# A nanobody against a stress-response A/B barrel protein

The surface covered by this nanobody combined helices and β-strands, with aliphatic and aromatic side chains lying among charged ones. It belonged to a stress-response A/B barrel domain-containing protein from Acidobacteriota.

Target sequence: MAVIMRLVQQFEHSKREEFIALEKQFAALEHRGILPRGERLIPISSRDPGNTLIWQASFKDLCAAQAALKLFETNPEHTELAHKQKHFFKDAWIEFYEVLEC

Starting nanobody: EVQLVESGGGLVQPGGSLTLSCAASGFTFSSAVMAWYRQAPGKKRELVAGILGNGLTFYMDSVKGRFTISRDNAKNSVYLQMNSLRAEDTAVYYCARLIGRESSPGGFGHWGQGTLVTVSS

Co-folded model of the target and the binder:
Amino acid sequence: MAVIMRLVQQFEHSKREEFIALEKQFAALEHRGILPRGERLIPISSRDPGNTLIWQASFKDLCAAQAALKLFETNPEHTELAHKQKHFFKDAWIEFYEVLEC
Amino acid sequence: EVQLVESGGGLVQPGGSLTLSCAASGFTFSSAVMAWYRQAPGKKRELVAGILGNGLTFYMDSVKGRFTISRDNAKNSVYLQMNSLRAEDTAVYYCARLIGRESSPGGFGHWGQGTLVTVSS
């Protein structure tokens, strides 16, 4: 069962530019093939507040998503960036969606 | 405020069993992805098991088949049934709401003290 893993990240309003700068560094790791490549979404018409940045990626199944979570915990370049970024969060959580095949 | 209170740890012999419990409050529990982490002395904290709001579960390889994570949304509680315990399972176990990038839940809420599991003959 294919899944979408979504990191919903609400940053402090005053830290928008710093938060986005860190996200670009995460993207650089993705482009180097170190991390799974995902999309970054900013609300333009959404129930999410304007200080939201969503990272999401498709995985072939939940096991593949779990492997990505393990990589987030074990890769030192990711861990260093994540440690810096956590100070800018107002709130954050993870969501999973099943991809409905039609 | 987010609160997560772990219990159920103790001393057990290899091959034994323990059930860990976590009482959660301060967030919408039924939709949250909940997890157990552990930290052994001198080691980095690691994700042990997770459970989605719909009940789907995932496990680190070394505990798969031995540990079972479960949740009770009516009681805002998460459990970890640990069977066939080994010395390498010795650690402080922490309950968490999974946020994805950072393995420590301390960024948005406070860790509890965790619950110590010691597997020793």

All structures and changes in binding were computed, and none was measured in the lab. Nanobody residues were numbered sequentially along the chain. Each round applied edits to the parent, the best design up to that point.

## CDR3 and CDR1 against the strands and helices

In round 1, the R101→N variant was predicted to bind the target far worse than the starting design. R101 in CDR3 had lain against target L7, F26 and H78 and formed a salt bridge with target E23, despite the nearby positive charge of R40. Asparagine offered neither that reach nor that charge, a plausible cause, although the variant could not be placed reliably on the target.

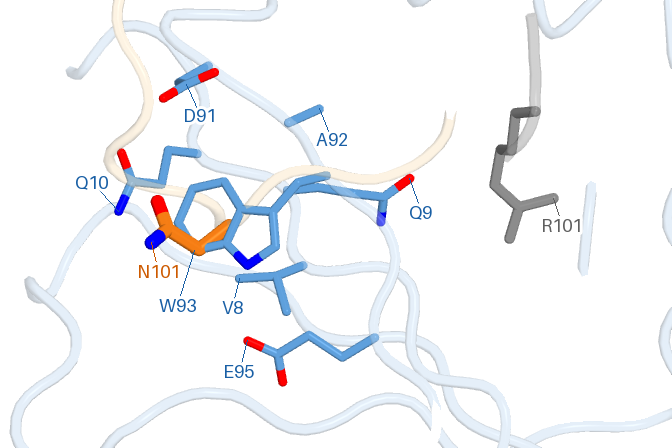
R101→N overlaid on the parent's pose near target Q9, D91 and W93, with the old side chain gray, the new one orange and target residues blue. Dashes in these pictures mark polar contacts in a single prediction; the text goes by what most predictions agree on, which may be fewer bonds.

With V33→L in round 2, binding was expected to increase, and this variant became the parent. Both side chains at this CDR1 position rested on target I94 and F96, and the longer leucine may have fitted that hydrophobic patch better in this background. Elsewhere, binder L47, M60 and R101 gained packing against target E73, K70 and F89, respectively, while binder R101 left H78 and binder S103 left E73.

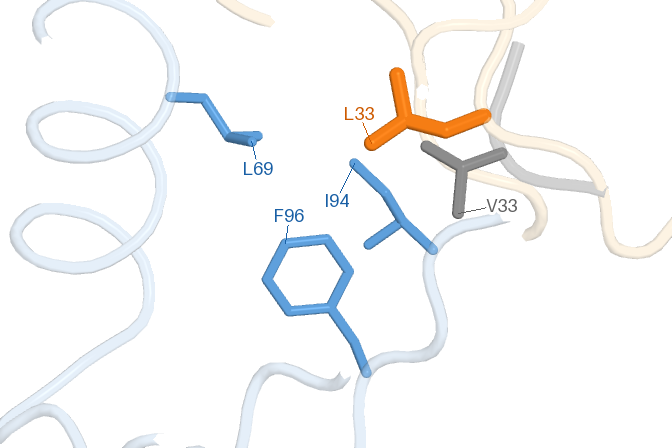
V33→L beside target L69, I94 and F96.

Following L33→V + I99→S + R101→K in round 3, predicted affinity fell below the parent's. Valine still met target I94 and F96, and serine in CDR3 still met A92. Lysine kept the salt bridge to target E23, the contact with F26 and the parent's hydrogen bonds to Q9 and Q85, but lost F89. It thus reproduced much of arginine's role, and the decline could not be assigned to one edit.

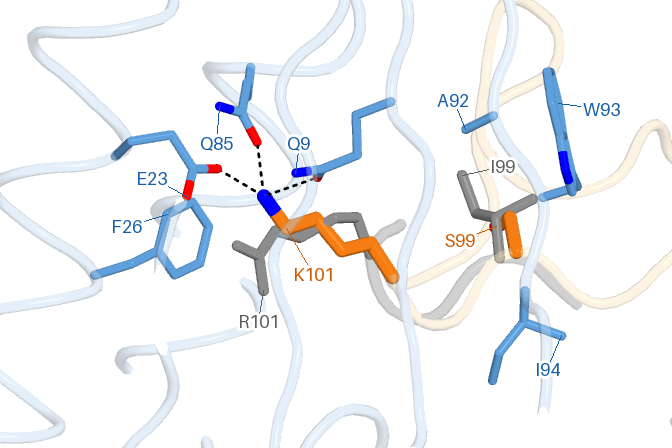
R101→K + I99→S among target Q9, E23, F26, Q85 and A92.

## The CDR2 edge

The T57→N variant of round 4 looked, in the model, like neither a better nor a worse binder than the parent, and was not kept. Threonine and asparagine both only grazed target Q66, so exchanging these small polar residues probably changed little at the interface.

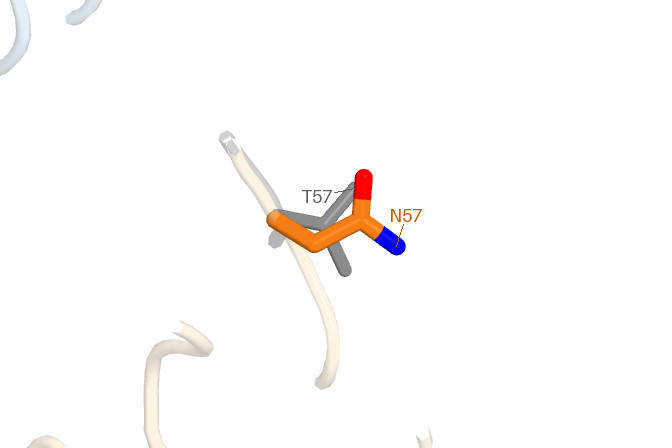
T57→N, with no target residue near enough to be drawn.

## The middle of CDR3

After E102→Y in round 5, the complex was predicted to form far less readily. Glutamate had touched A82 and hydrogen-bonded to H83 on a target helix. Tyrosine kept A82, traded the H83 bond for one to Q85, and spread over Q85, K86 and F89. Binder R101 lost target F89, and framework L47 and M60 lost their packing, suggesting that the ring gained its contacts by disturbing others.

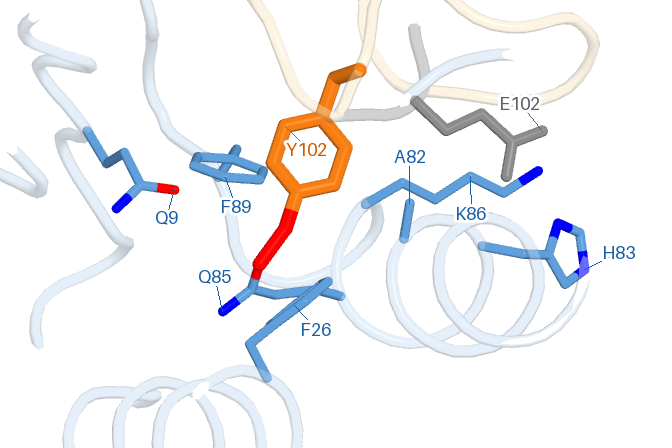
E102→Y with target A82, H83, Q85, K86 and F89.

The I99→S variant, tested alone in round 6, was computed to bind worse than the parent. Serine remained against target A92, and binder R97 even gained contacts with W93 and the A92 backbone. The likely cost was reduced hydrophobic cover over the strand, which may also have contributed in round 3.

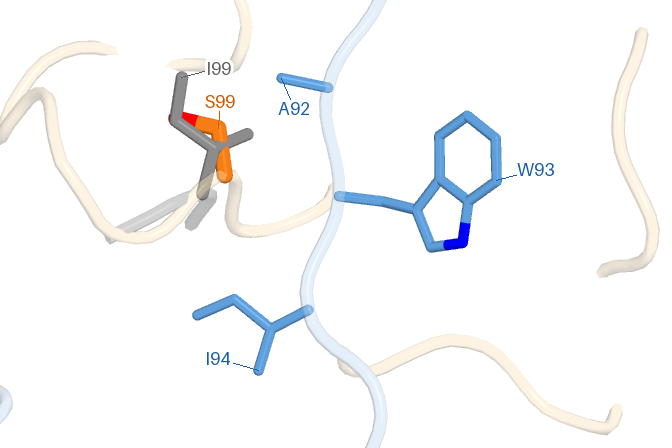
I99→S beside target A92, W93 and I94.

Round 7 introduced E102→W, and binding was expected to drop sharply. Tryptophan left target A82 and H83 for L7, Q9, F89 and A92, with a hydrogen bond to Q85. Meanwhile binder Y37, F58 and M60 lost packing against target E73, L69 and K70, respectively. As with tyrosine, a large ring here appeared to unsettle distant parts of the interface.

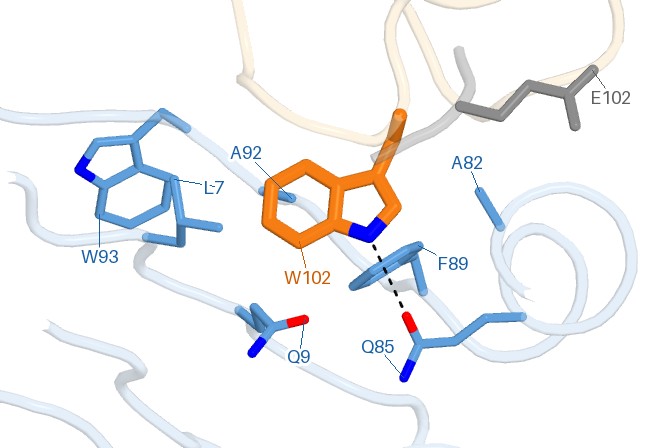
E102→W among target L7, Q9, Q85, F89 and A92.

## The CDR3 arginines and surrounding loops

Modelled affinity fell steeply in round 8, following L56→S + R97→I + R101→I. In the parent, CDR2 L56 had rested on target L62, while the arginines paired with target D91 and E23. Removing both salt bridges was a plausible cause, but the variant had no dependable pose and the edits were not separated here.

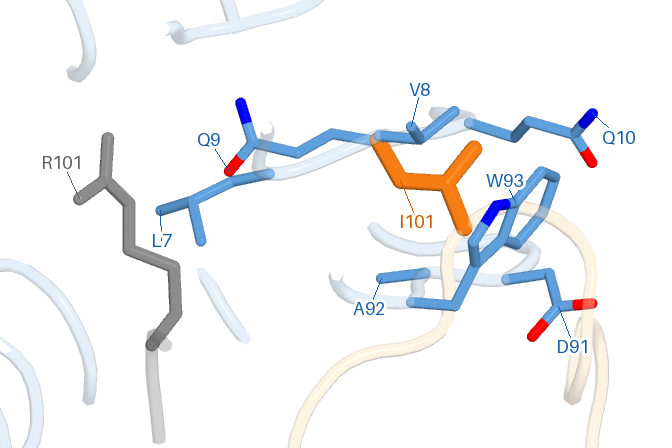
R101→I overlaid on the parent's pose, near target L7, Q9, D91 and W93.

The L33→I + R101→V + S104→Q variant of round 9 looked like a much poorer binder in the prediction. Binder L33 had covered target I94 and F96, whereas S104 in CDR3 had no consistent partner. The variant's placement was too uncertain to read new contacts. Valine's inability to pair with target E23 offered one explanation, without clearing the other edits.

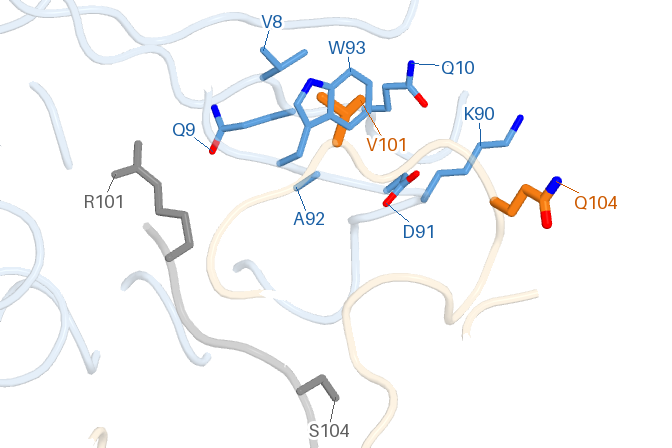
R101→V + S104→Q overlaid on the parent's pose, near target Q9, K90, D91 and W93.

With R101→Q alone in round 10, the complex was expected to form far less readily, and again no reliable pose emerged. Glutamine could in principle have supplied hydrogen bonds like those to target Q9 and Q85, but no salt bridge to E23. Together with the lysine variant, this suggested that positive charge mattered beyond polarity alone.

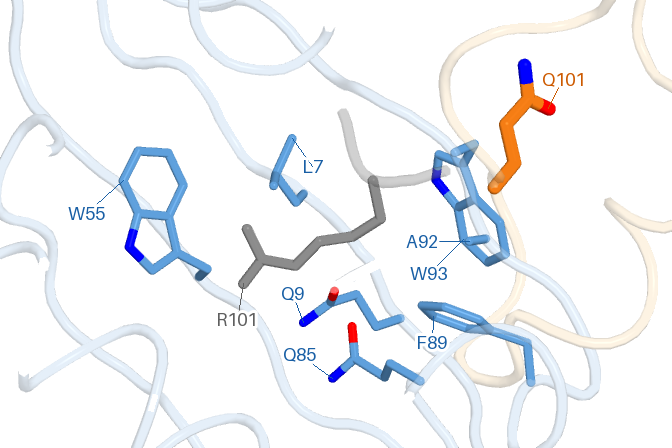
R101→Q overlaid on the parent's pose, near target L7, Q9, Q85 and F89.

In round 11, the R97→I variant was predicted to bind far worse than the parent. Arginine had formed a salt bridge with target D91, while isoleucine found no lasting contact. Binder R101 also exchanged target Q9 and F89 for L7 and H78. This isolated edit supported a need for a long, positive side chain opposite the strand's aspartate.

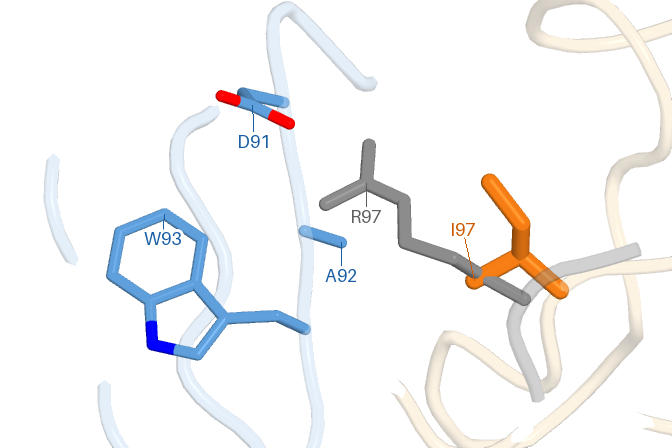
R97→I beside target D91, A92 and W93.

## CDR3 between helix and strand

Once L98→I was made in round 12, binding was expected to decrease greatly. Leucine had leaned on L69 in a target helix, but isoleucine only brushed I94 on the strand. Binder L47 and M60 lost their packing, and R101 lost its bond to target Q9. Since the two side chains were equal in size, branching nearer the backbone probably spoiled the fit.

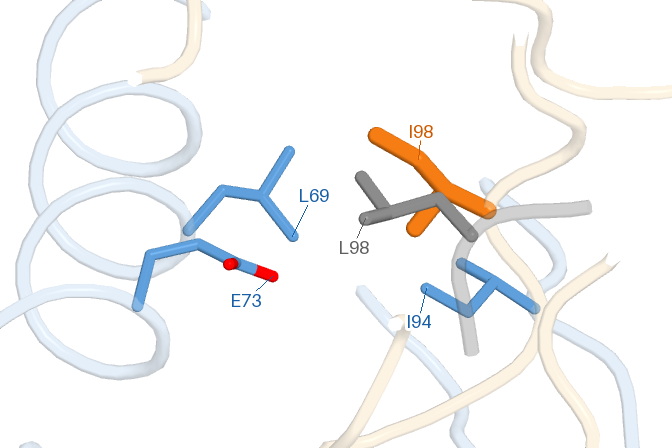
L98→I with target L69, E73 and I94.

Predicted affinity following R101→P in round 13 was far below the parent's. No trustworthy pose was available to inspect. Proline removed the side chain that had reached target Q9, E23, F26, Q85 and F89, and may also have restricted the loop's backbone.

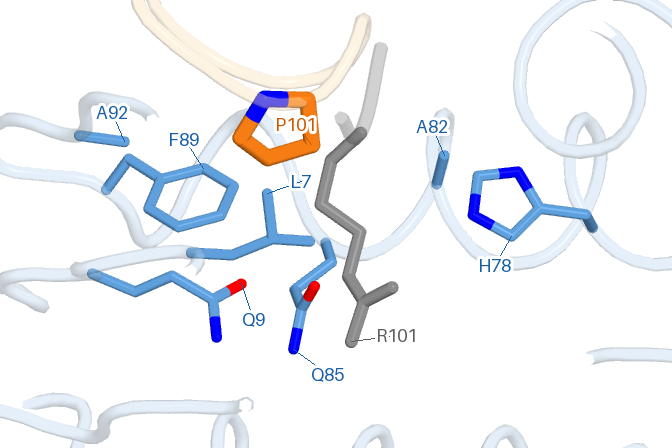
R101→P overlaid on the parent's pose, near target L7, Q9, H78 and F89.

Round 14's L98→F + I99→Y + E102→V variant was modelled as a far weaker binder than the parent. Phenylalanine kept target L69 and added E73 and I94, tyrosine added W93 to A92, and valine exchanged A82 and H83 for F89. However, binder Y37 lost its hydrogen bond and packing with target E73, and binder F58 left Q66. Crowding by the larger rings was possible, though no single edit could be blamed.

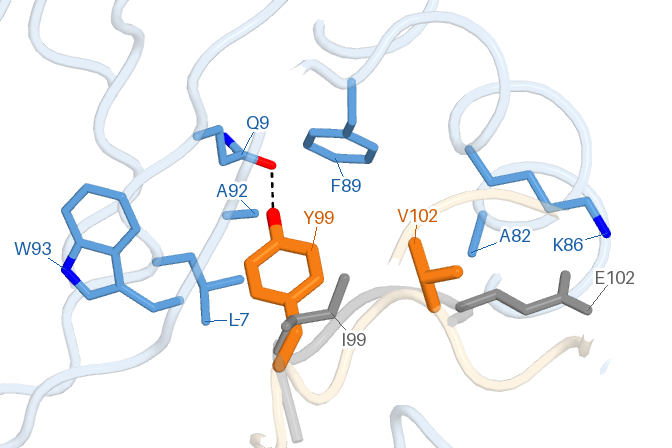
I99→Y + E102→V among target A82, F89, A92 and W93.

## The CDR loops across the helical face

After L33→V + L56→T + E102→G in round 15, the complex was predicted to form more readily, and all three edits passed into the new parent. Valine retained target I94 and F96, and threonine retained L62. Glycine gave up the H83 bond and scarcely reached A82. Binder R97 gained target W93 and a hydrogen bond to the A92 backbone, while R101 traded target F89 for L7. Glycine may have let CDR3 settle against the strands, but the gain belonged to the combination.

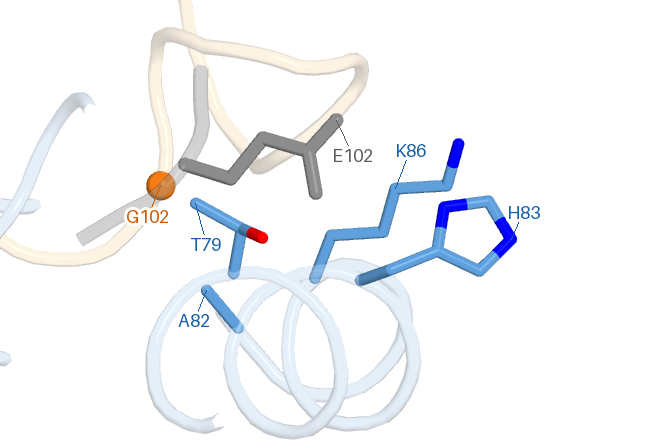
E102→G beside target T79, A82, H83 and K86.

In round 16, the L52→V + G100→V + F108→M variant was computed to bind far worse than that parent. In CDR2, V52 kept target F96 but lost L62. In CDR3, V100 pressed on target L7 and F72, which glycine had only skimmed. Binder F108 had covered target K86, F89, D91 and A92, whereas methionine merely grazed K86 and F89. Binder Y37 lost target E73 and R97 lost its A92 bond, although binder D61 gained a salt bridge to K70. Lost packing, crowding at position 100 or both could have been responsible.

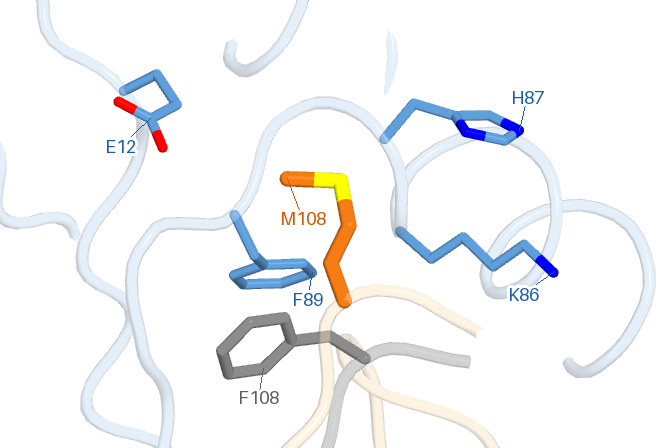
F108→M with the parent overlaid on the variant's pose, near target E12, K86, H87 and F89.

## The interface as a whole

The best design was the round 15 variant, which had a confidently modelled interface and was predicted to bind far better than the start. Position 33 having returned to valine, its net edits were L56→T + E102→G.

Final nanobody: EVQLVESGGGLVQPGGSLTLSCAASGFTFSSAVMAWYRQAPGKKRELVAGILGNGTTFYMDSVKGRFTISRDNAKNSVYLQMNSLRAEDTAVYYCARLIGRGSSPGGFGHWGQGTLVTVSS

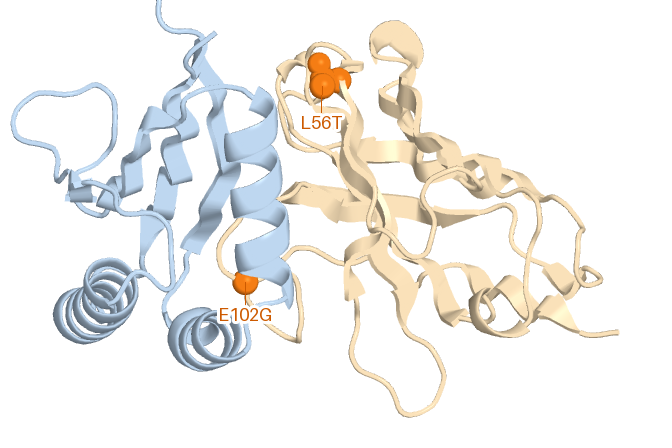
The final complex, with the target pale blue, the binder pale orange and the changed residues, L56→T + E102→G, as orange spheres.

The predictions favored long, positive side chains at binder positions 97 and 101, opposite target D91 and E23. Between them, they preferred leucine to isoleucine at 98, against target L69, and isoleucine to serine at 99, over A92 and W93. Hydrophobic support came from binder F108 near target F89, L52 on L62 and F96, and valine or leucine at 33 on I94 and F96. Binder Y37, L47, F58 and M60 covered the target helix bearing K70 and E73, although they were never edited.

The predictions disfavored neutral replacements for either arginine and aromatic rings at 102, even when those rings added contacts. With evidence only from combined edits, they also favored glycine at 100 and 102, threonine at 56, and keeping L52 and F108.